Student: A tryptophan sits in a loop beside an acidic helix on this target, a 2Fe-2S ferredoxin from Pseudomonadota. What makes a minibinder suit that site?

The target sequence is MPTVRVLPHPHLCPTGVNFESKPGQSLCDALLAAGVPLEHACEKVAACATCHVYIRQGGASVPPSNDLEEDQLDSAWALQADSRLACCVKLGDTDLLIEIPKHSRNHAREHG

The 74-residue binder starts as DYHFVNYFISLIRAGDKELTLREARRFLSKFLLARFIVRFLAKISPSPRLEAERREVDRNIRIVKGIIQEVENQ

The predicted pose of the binder on its target:
């Protein structure tokens, strides 16, 4: 079975996590099931960009984003070329390397 | 693709925050218009060429939005 590797994140998974993925499962659901408490707002039918992740490896092997995902991504913070919404990423038969943006839930985190 | 990214890298290195934001917003406006056009054409006459163009425009929007966000928070 394919493996999802999550790079260390200081709050969500300080040492990172690796888990086997179930084809057809959303990456967001898989992360939650693996104990990575990705932002709740993703469960509201992708009405926000709080499940923003970077697909560092394996991204070419997952279905590309559609217009609905891109519209939601428009509001995400710390966007990069490999940004995706985890709730819109359908796991397949390939390994993925995922990084979760640091402080993605803190849009108002300035200097304080 | 890669030529506008190098342009913004040079602007950021020059330290001119105001010019960088003005240029990034200008590029974003052009990319948003391009996305609208490509999405419209793809609905009328889907093709592999239009699909590739859609993906490129979406990627460019993500990059430019990221630049704006990074510079504004400096």
């Amino acid at each position: 079975m394919p493996t999802v590797r999550v790079l260390p994140h200081p709050h969500l998974c300080p040492t990172g996590v690796n888990f086997e993925s179930k084809p057809g499962q959303s990456l967001c659901d898989a992360l939650l099931a693996a104990g990575v408490p990705l932002e709740h707002a993703c469960e509201k039918v992708a009405a926000c960009a709080t499940c923003h992740v970077y697909i560092r490896q394996g991204g070419a092997s997952v279905p590309p984003s559609n217009d609905l995902e891109e519209d939601q991504l428009d509001s995400a913070w710390a966007l990069q070329a490999d940004s995706r919404l985890a709730c819109c990423v359908k796991l397949g038969d390939t390994d993925l390397l995922i990084e979760i943006p640091k402080h993605s839930r803190n849009h108002a985190r300035e200097h304080g | 693709d890669y030529h506008f990214v190098n342009y913004f890298i040079s602007l950021i290195r020059a330290g001119d925050k105001e010019l960088t934001l003005r240029e990034a917003r200008r590029f974003l406006s052009k990319f948003l218009l391009a996305r609208f056009i490509v999405r419209f054409l793809a609905k009328i006459s889907p093709s592999p060429r239009l699909e590739a163009e859609r993906r490129e425009v979406d990627r460019n929007i993500r990059i430019v939005k990221g630049i704006i966000q990074e510079v504004e928070n400096q």

Tutor: We can compare each candidate with the parent sequence, meaning the best design so far. All structures, and all verdicts on whether a replacement strengthens, weakens or maintains binding, are computed rather than measured.

Student: What does R54I+I63L do, in the binder's third helix?

Tutor: Predicted binding is far weaker. In the parent sequence, R54 forms a salt bridge with target D67 and a hydrogen bond to the S65 backbone, while I63 rests against target A81. The candidate has no reliable placement. Isoleucine cannot make arginine's polar contacts, a plausible cause, but the two replacements are not separated.

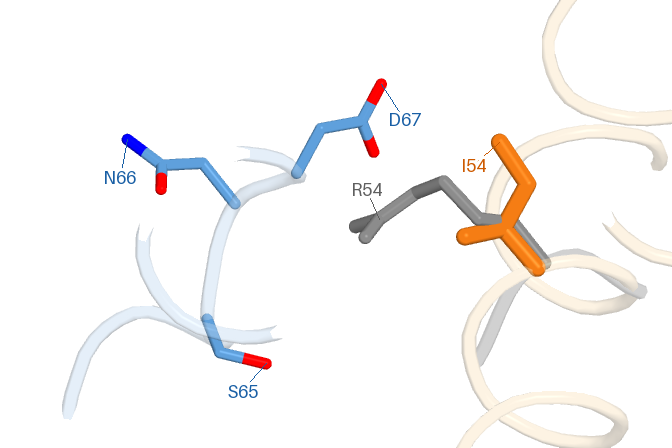
R54I is shown with the old side chain gray, the new one orange, and target S65, N66 and D67 blue. Throughout, dashed lines are the polar contacts of just the one model drawn; the text counts only contacts that most of the models share.

Student: And G66E, further along that helix?

Tutor: It weakens predicted binding greatly. Binder G66 only grazes target L79, and with glutamate no convincing complex emerges. There may be little room for a side chain here.

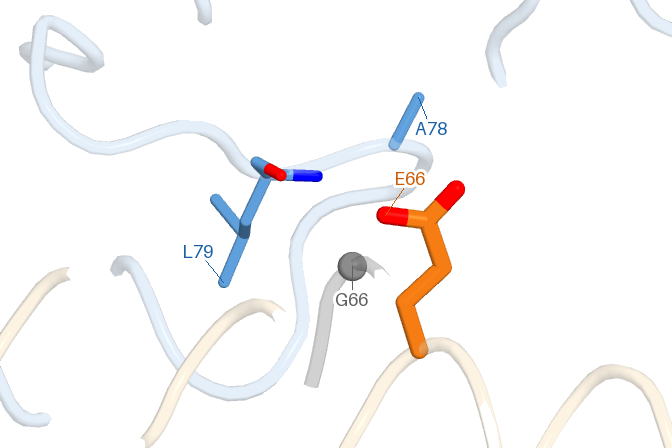
G66E is shown with target A78 and L79.

Student: How does D58N fare, also in the third helix?

Tutor: Predicted binding is stronger, so this becomes the parent sequence. Binder D58 holds a negative charge near the target's acidic D67 and E70. Asparagine, similar in size but neutral, still lies against E70 and probably relieves the repulsion.

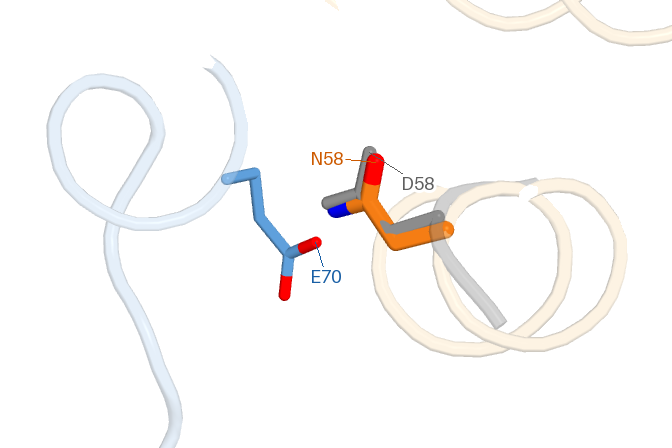
D58N is shown with target E70.

Student: What about G66Q?

Tutor: The candidate is predicted to bind far more weakly. Glycine's light touch on target L79 gives way to an uncertain binding arrangement. Since glutamine is neutral, crowding is a likelier explanation than charge alone.

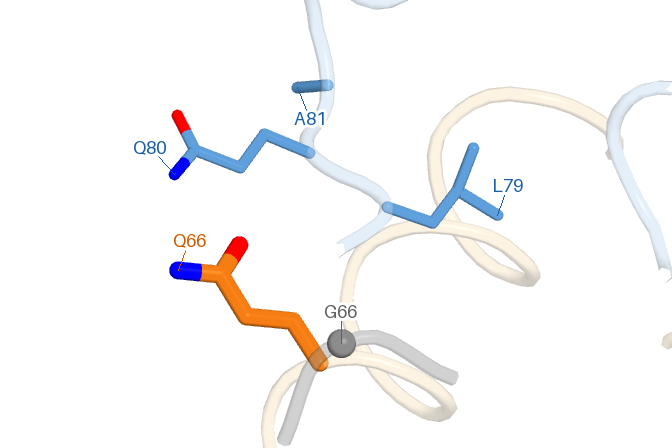
G66Q appears beside target L79, Q80 and A81.

Student: What happens with R54N?

Tutor: Modelled binding weakens. Asparagine hydrogen-bonds to target D67 but gives up the salt bridge and the bond to the S65 backbone. Binder R62 gains a hydrogen bond to the target's Q80 backbone, apparently too little to compensate.

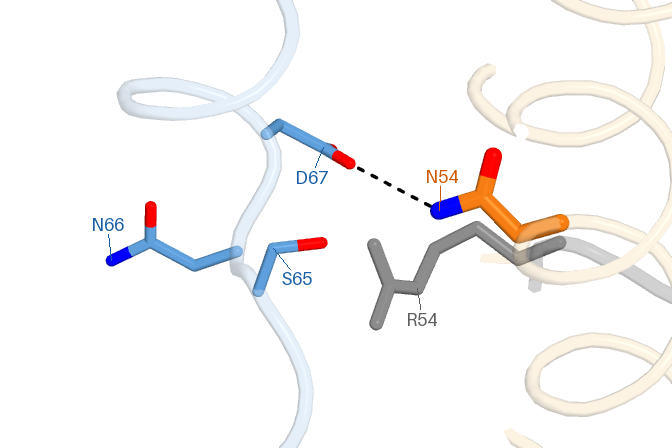
R54N appears beside target S65, N66 and D67.

Student: And R54Y?

Tutor: Predicted binding is weaker here too, so R54 stays. Tyrosine lies against target D67 and hydrogen-bonds to it, and binder R62 picks up contact with target S83. That seems a poor exchange for arginine's charge and its bond to target S65.

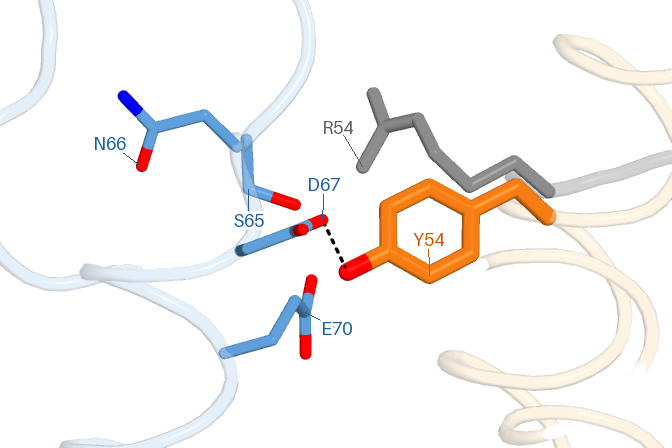
R54Y is shown with target S65, N66, D67 and E70.

Student: What comes of R39Q+R62E?

Tutor: Much weaker predicted binding. In the parent sequence, R39 on the second helix pairs with target D67 and D71. R62, on the third, pairs with target E70, touches L79 and hydrogen-bonds to the A81 backbone. The candidate cannot be placed reliably. Removing one positive charge and reversing another probably suits this acidic surface poorly, though neither replacement can be blamed alone.

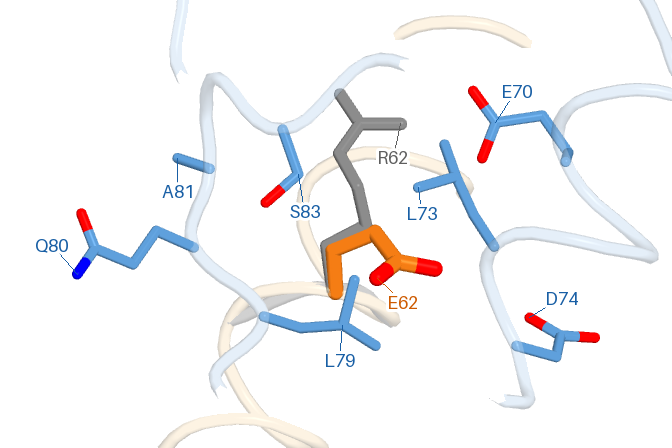
R62E is overlaid on the parent sequence's pose, with target residues including E70, L79 and A81.

Student: How about N58Y?

Tutor: Predicted binding falls sharply. Binder N58 rests on target E70, whereas tyrosine touches both E70 and D67 and hydrogen-bonds to D67. These added contacts do not explain the loss, although the ring may be too bulky here.

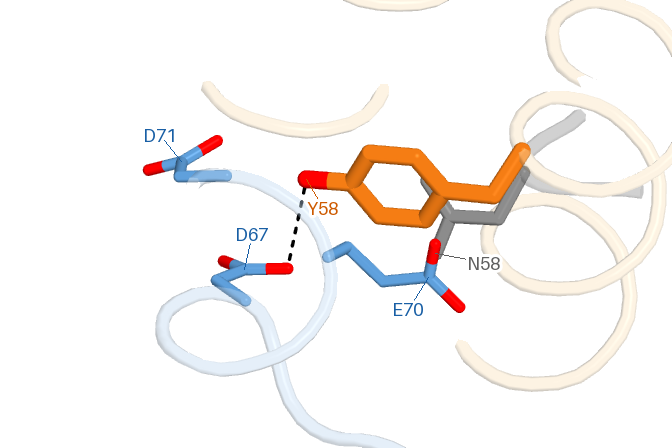
N58Y is shown with target D67, E70 and D71.

Student: What does Q69N do, near the end of the third helix?

Tutor: Predicted binding is about the same, and the parent sequence stands. Binder Q69 hydrogen-bonds to the target backbone at A76, A78 and L79 and touches W77, that loop tryptophan. The shorter asparagine keeps only the A78 bond, suggesting that the other contacts bring little net benefit.

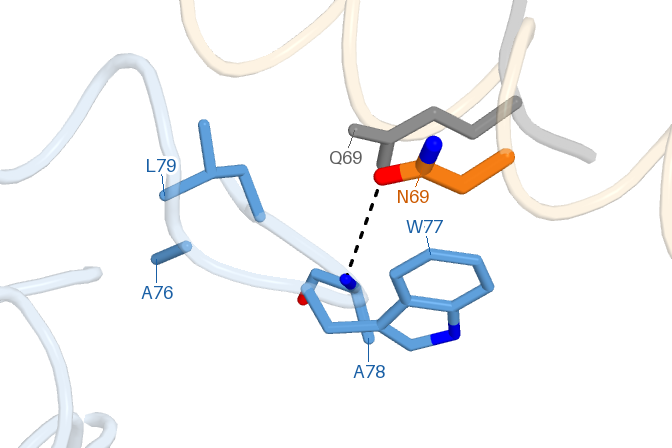
Q69N appears beside target A76, W77, A78 and L79.

Student: And K65R, a turn earlier?

Tutor: This strengthens predicted binding and is carried forward. Both side chains form a salt bridge with target D74 and touch L79. Arginine loses lysine's hydrogen bond to the D74 backbone but packs against that residue, while binder R62 loses its contact with target L79. Arginine's broad, flat charged group may fit the aspartate better.

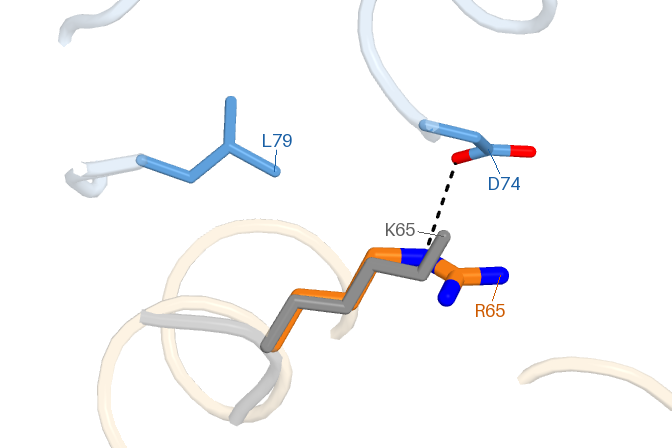
K65R is shown with target D74 and L79.

Student: What is the effect of R39Y?

Tutor: Binding is expected to be far weaker. Tyrosine cannot reproduce arginine's salt bridges to target D67 and D71, and no dependable complex is predicted. This single replacement points to binder R39 as an anchor.

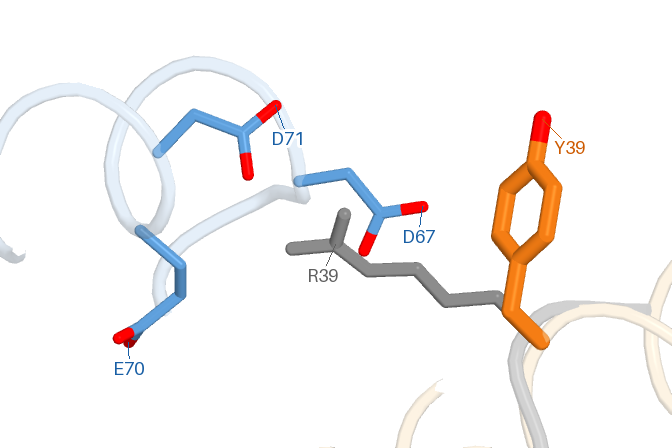
R39Y is overlaid on the parent sequence's pose, with target D67, E70 and D71.

Student: What about I63W?

Tutor: Predicted binding is essentially unchanged, so I63 remains. Either side chain rests on target A81, which binder R62 now packs against too. The position appears to tolerate extra bulk without profiting from it.

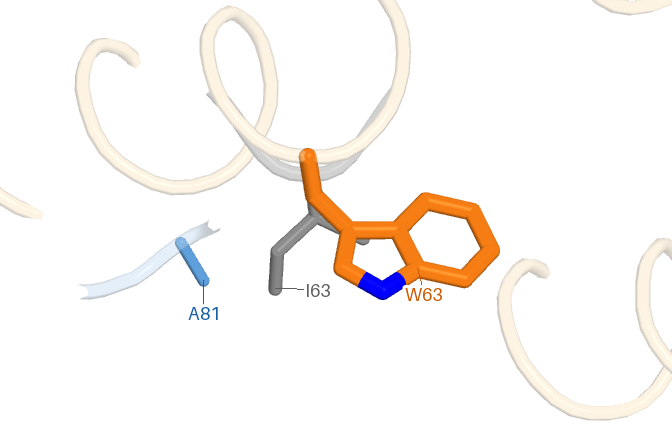
I63W appears beside target A81.

Student: How does R55Q+Q69F do?

Tutor: It gives stronger predicted binding, and both replacements enter the parent sequence. Binder position 55, in the third helix, touches target P64 before and after. F69 trades glutamine's hydrogen bonds to the target backbone for packing against target W77, A78 and H103. An aromatic ring plausibly suits those neighbours, but the gain belongs to the pair.

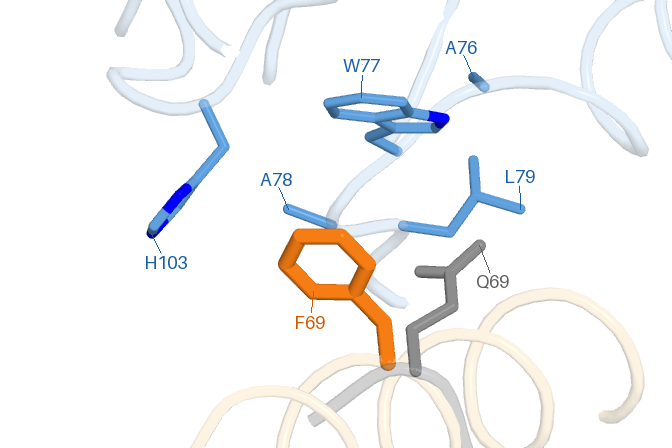
Q69F is shown with target A76, W77, A78, L79 and H103.

Student: And R54K+Q55K?

Tutor: The pair weakens predicted binding. Binder K54 keeps the salt bridge to target D67 but loses the S65 backbone bond. K55 still touches target P64, and binder R62 regains contact with target L79. Charge alone may not suffice at position 54, though Q55K could also contribute.

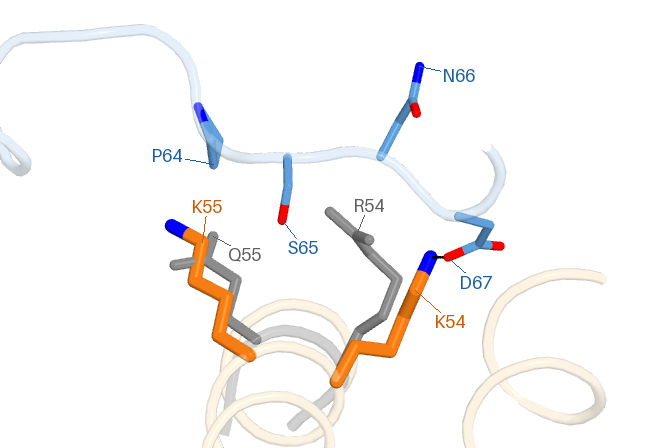
R54K+Q55K is shown with target P64, S65, N66 and D67.

Student: What happens with R35Y, in the second helix?

Tutor: Computed binding is much weaker. Binder R35 forms a salt bridge with target D74, and with tyrosine the binder finds no trustworthy position. Losing that charge pair is the likely cause.

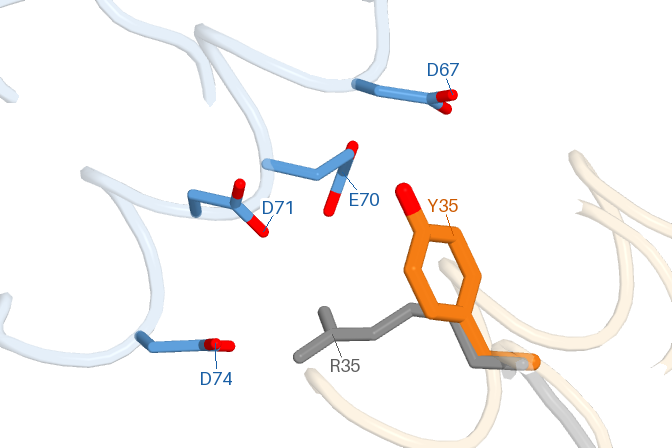
R35Y is overlaid on the parent sequence's pose, with target D67, E70, D71 and D74.

Student: And G66R?

Tutor: Predicted binding drops steeply. Where glycine merely brushes target L79, arginine packs against L79 and Q80 and hydrogen-bonds to the A78 backbone. Binder R62 gains contact with target L79, but F69 loses target H103. As with glutamate and glutamine, the added bulk may disturb how the helix sits against the loop.

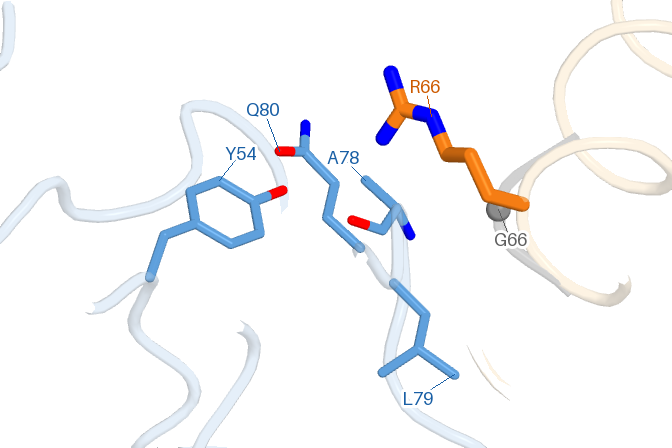
G66R appears beside the target's Y54, A78, L79 and Q80.

Student: Which design comes out best overall?

Tutor: The one carrying R55Q+D58N+K65R+Q69F. Its predicted binding is far stronger than the starting design's, and its interface is modelled with confidence.

Its sequence is DYHFVNYFISLIRAGDKELTLREARRFLSKFLLARFIVRFLAKISPSPRLEAERQEVNRNIRIVRGIIFEVENQ

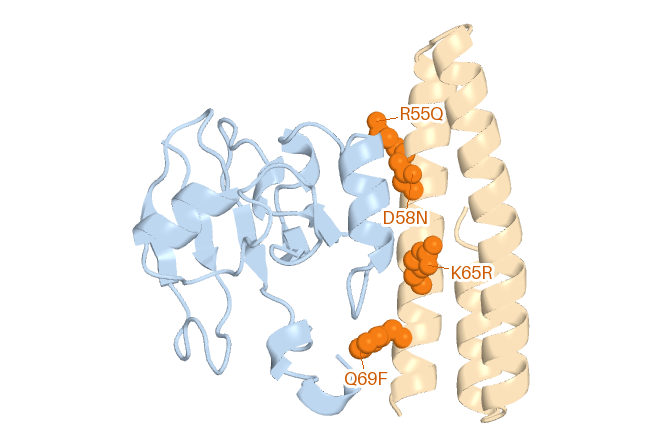
The final complex shows the target in pale blue and the binder in pale orange, with side chains that differ from the start as orange spheres.

Student: So what does this target want from a binder?

Tutor: The predictions favor arginines facing its acidic helix: binder R35 and R65 at target D74, R39 at D67 and D71, and R54 at D67 and the S65 backbone. R62 at target E70 fits the pattern, though it is never replaced alone. Binder position 58 does best with a small, neutral asparagine.

Along the target's loops, they favor binder F69 against W77, A78 and H103, together with Q55 against P64. Either isoleucine or tryptophan serves at binder position 63, while 66 is best left as glycine. They argue against replacing the anchoring arginines, putting an acid or a large ring at 58, or adding a long side chain at 66, even when new contacts appear.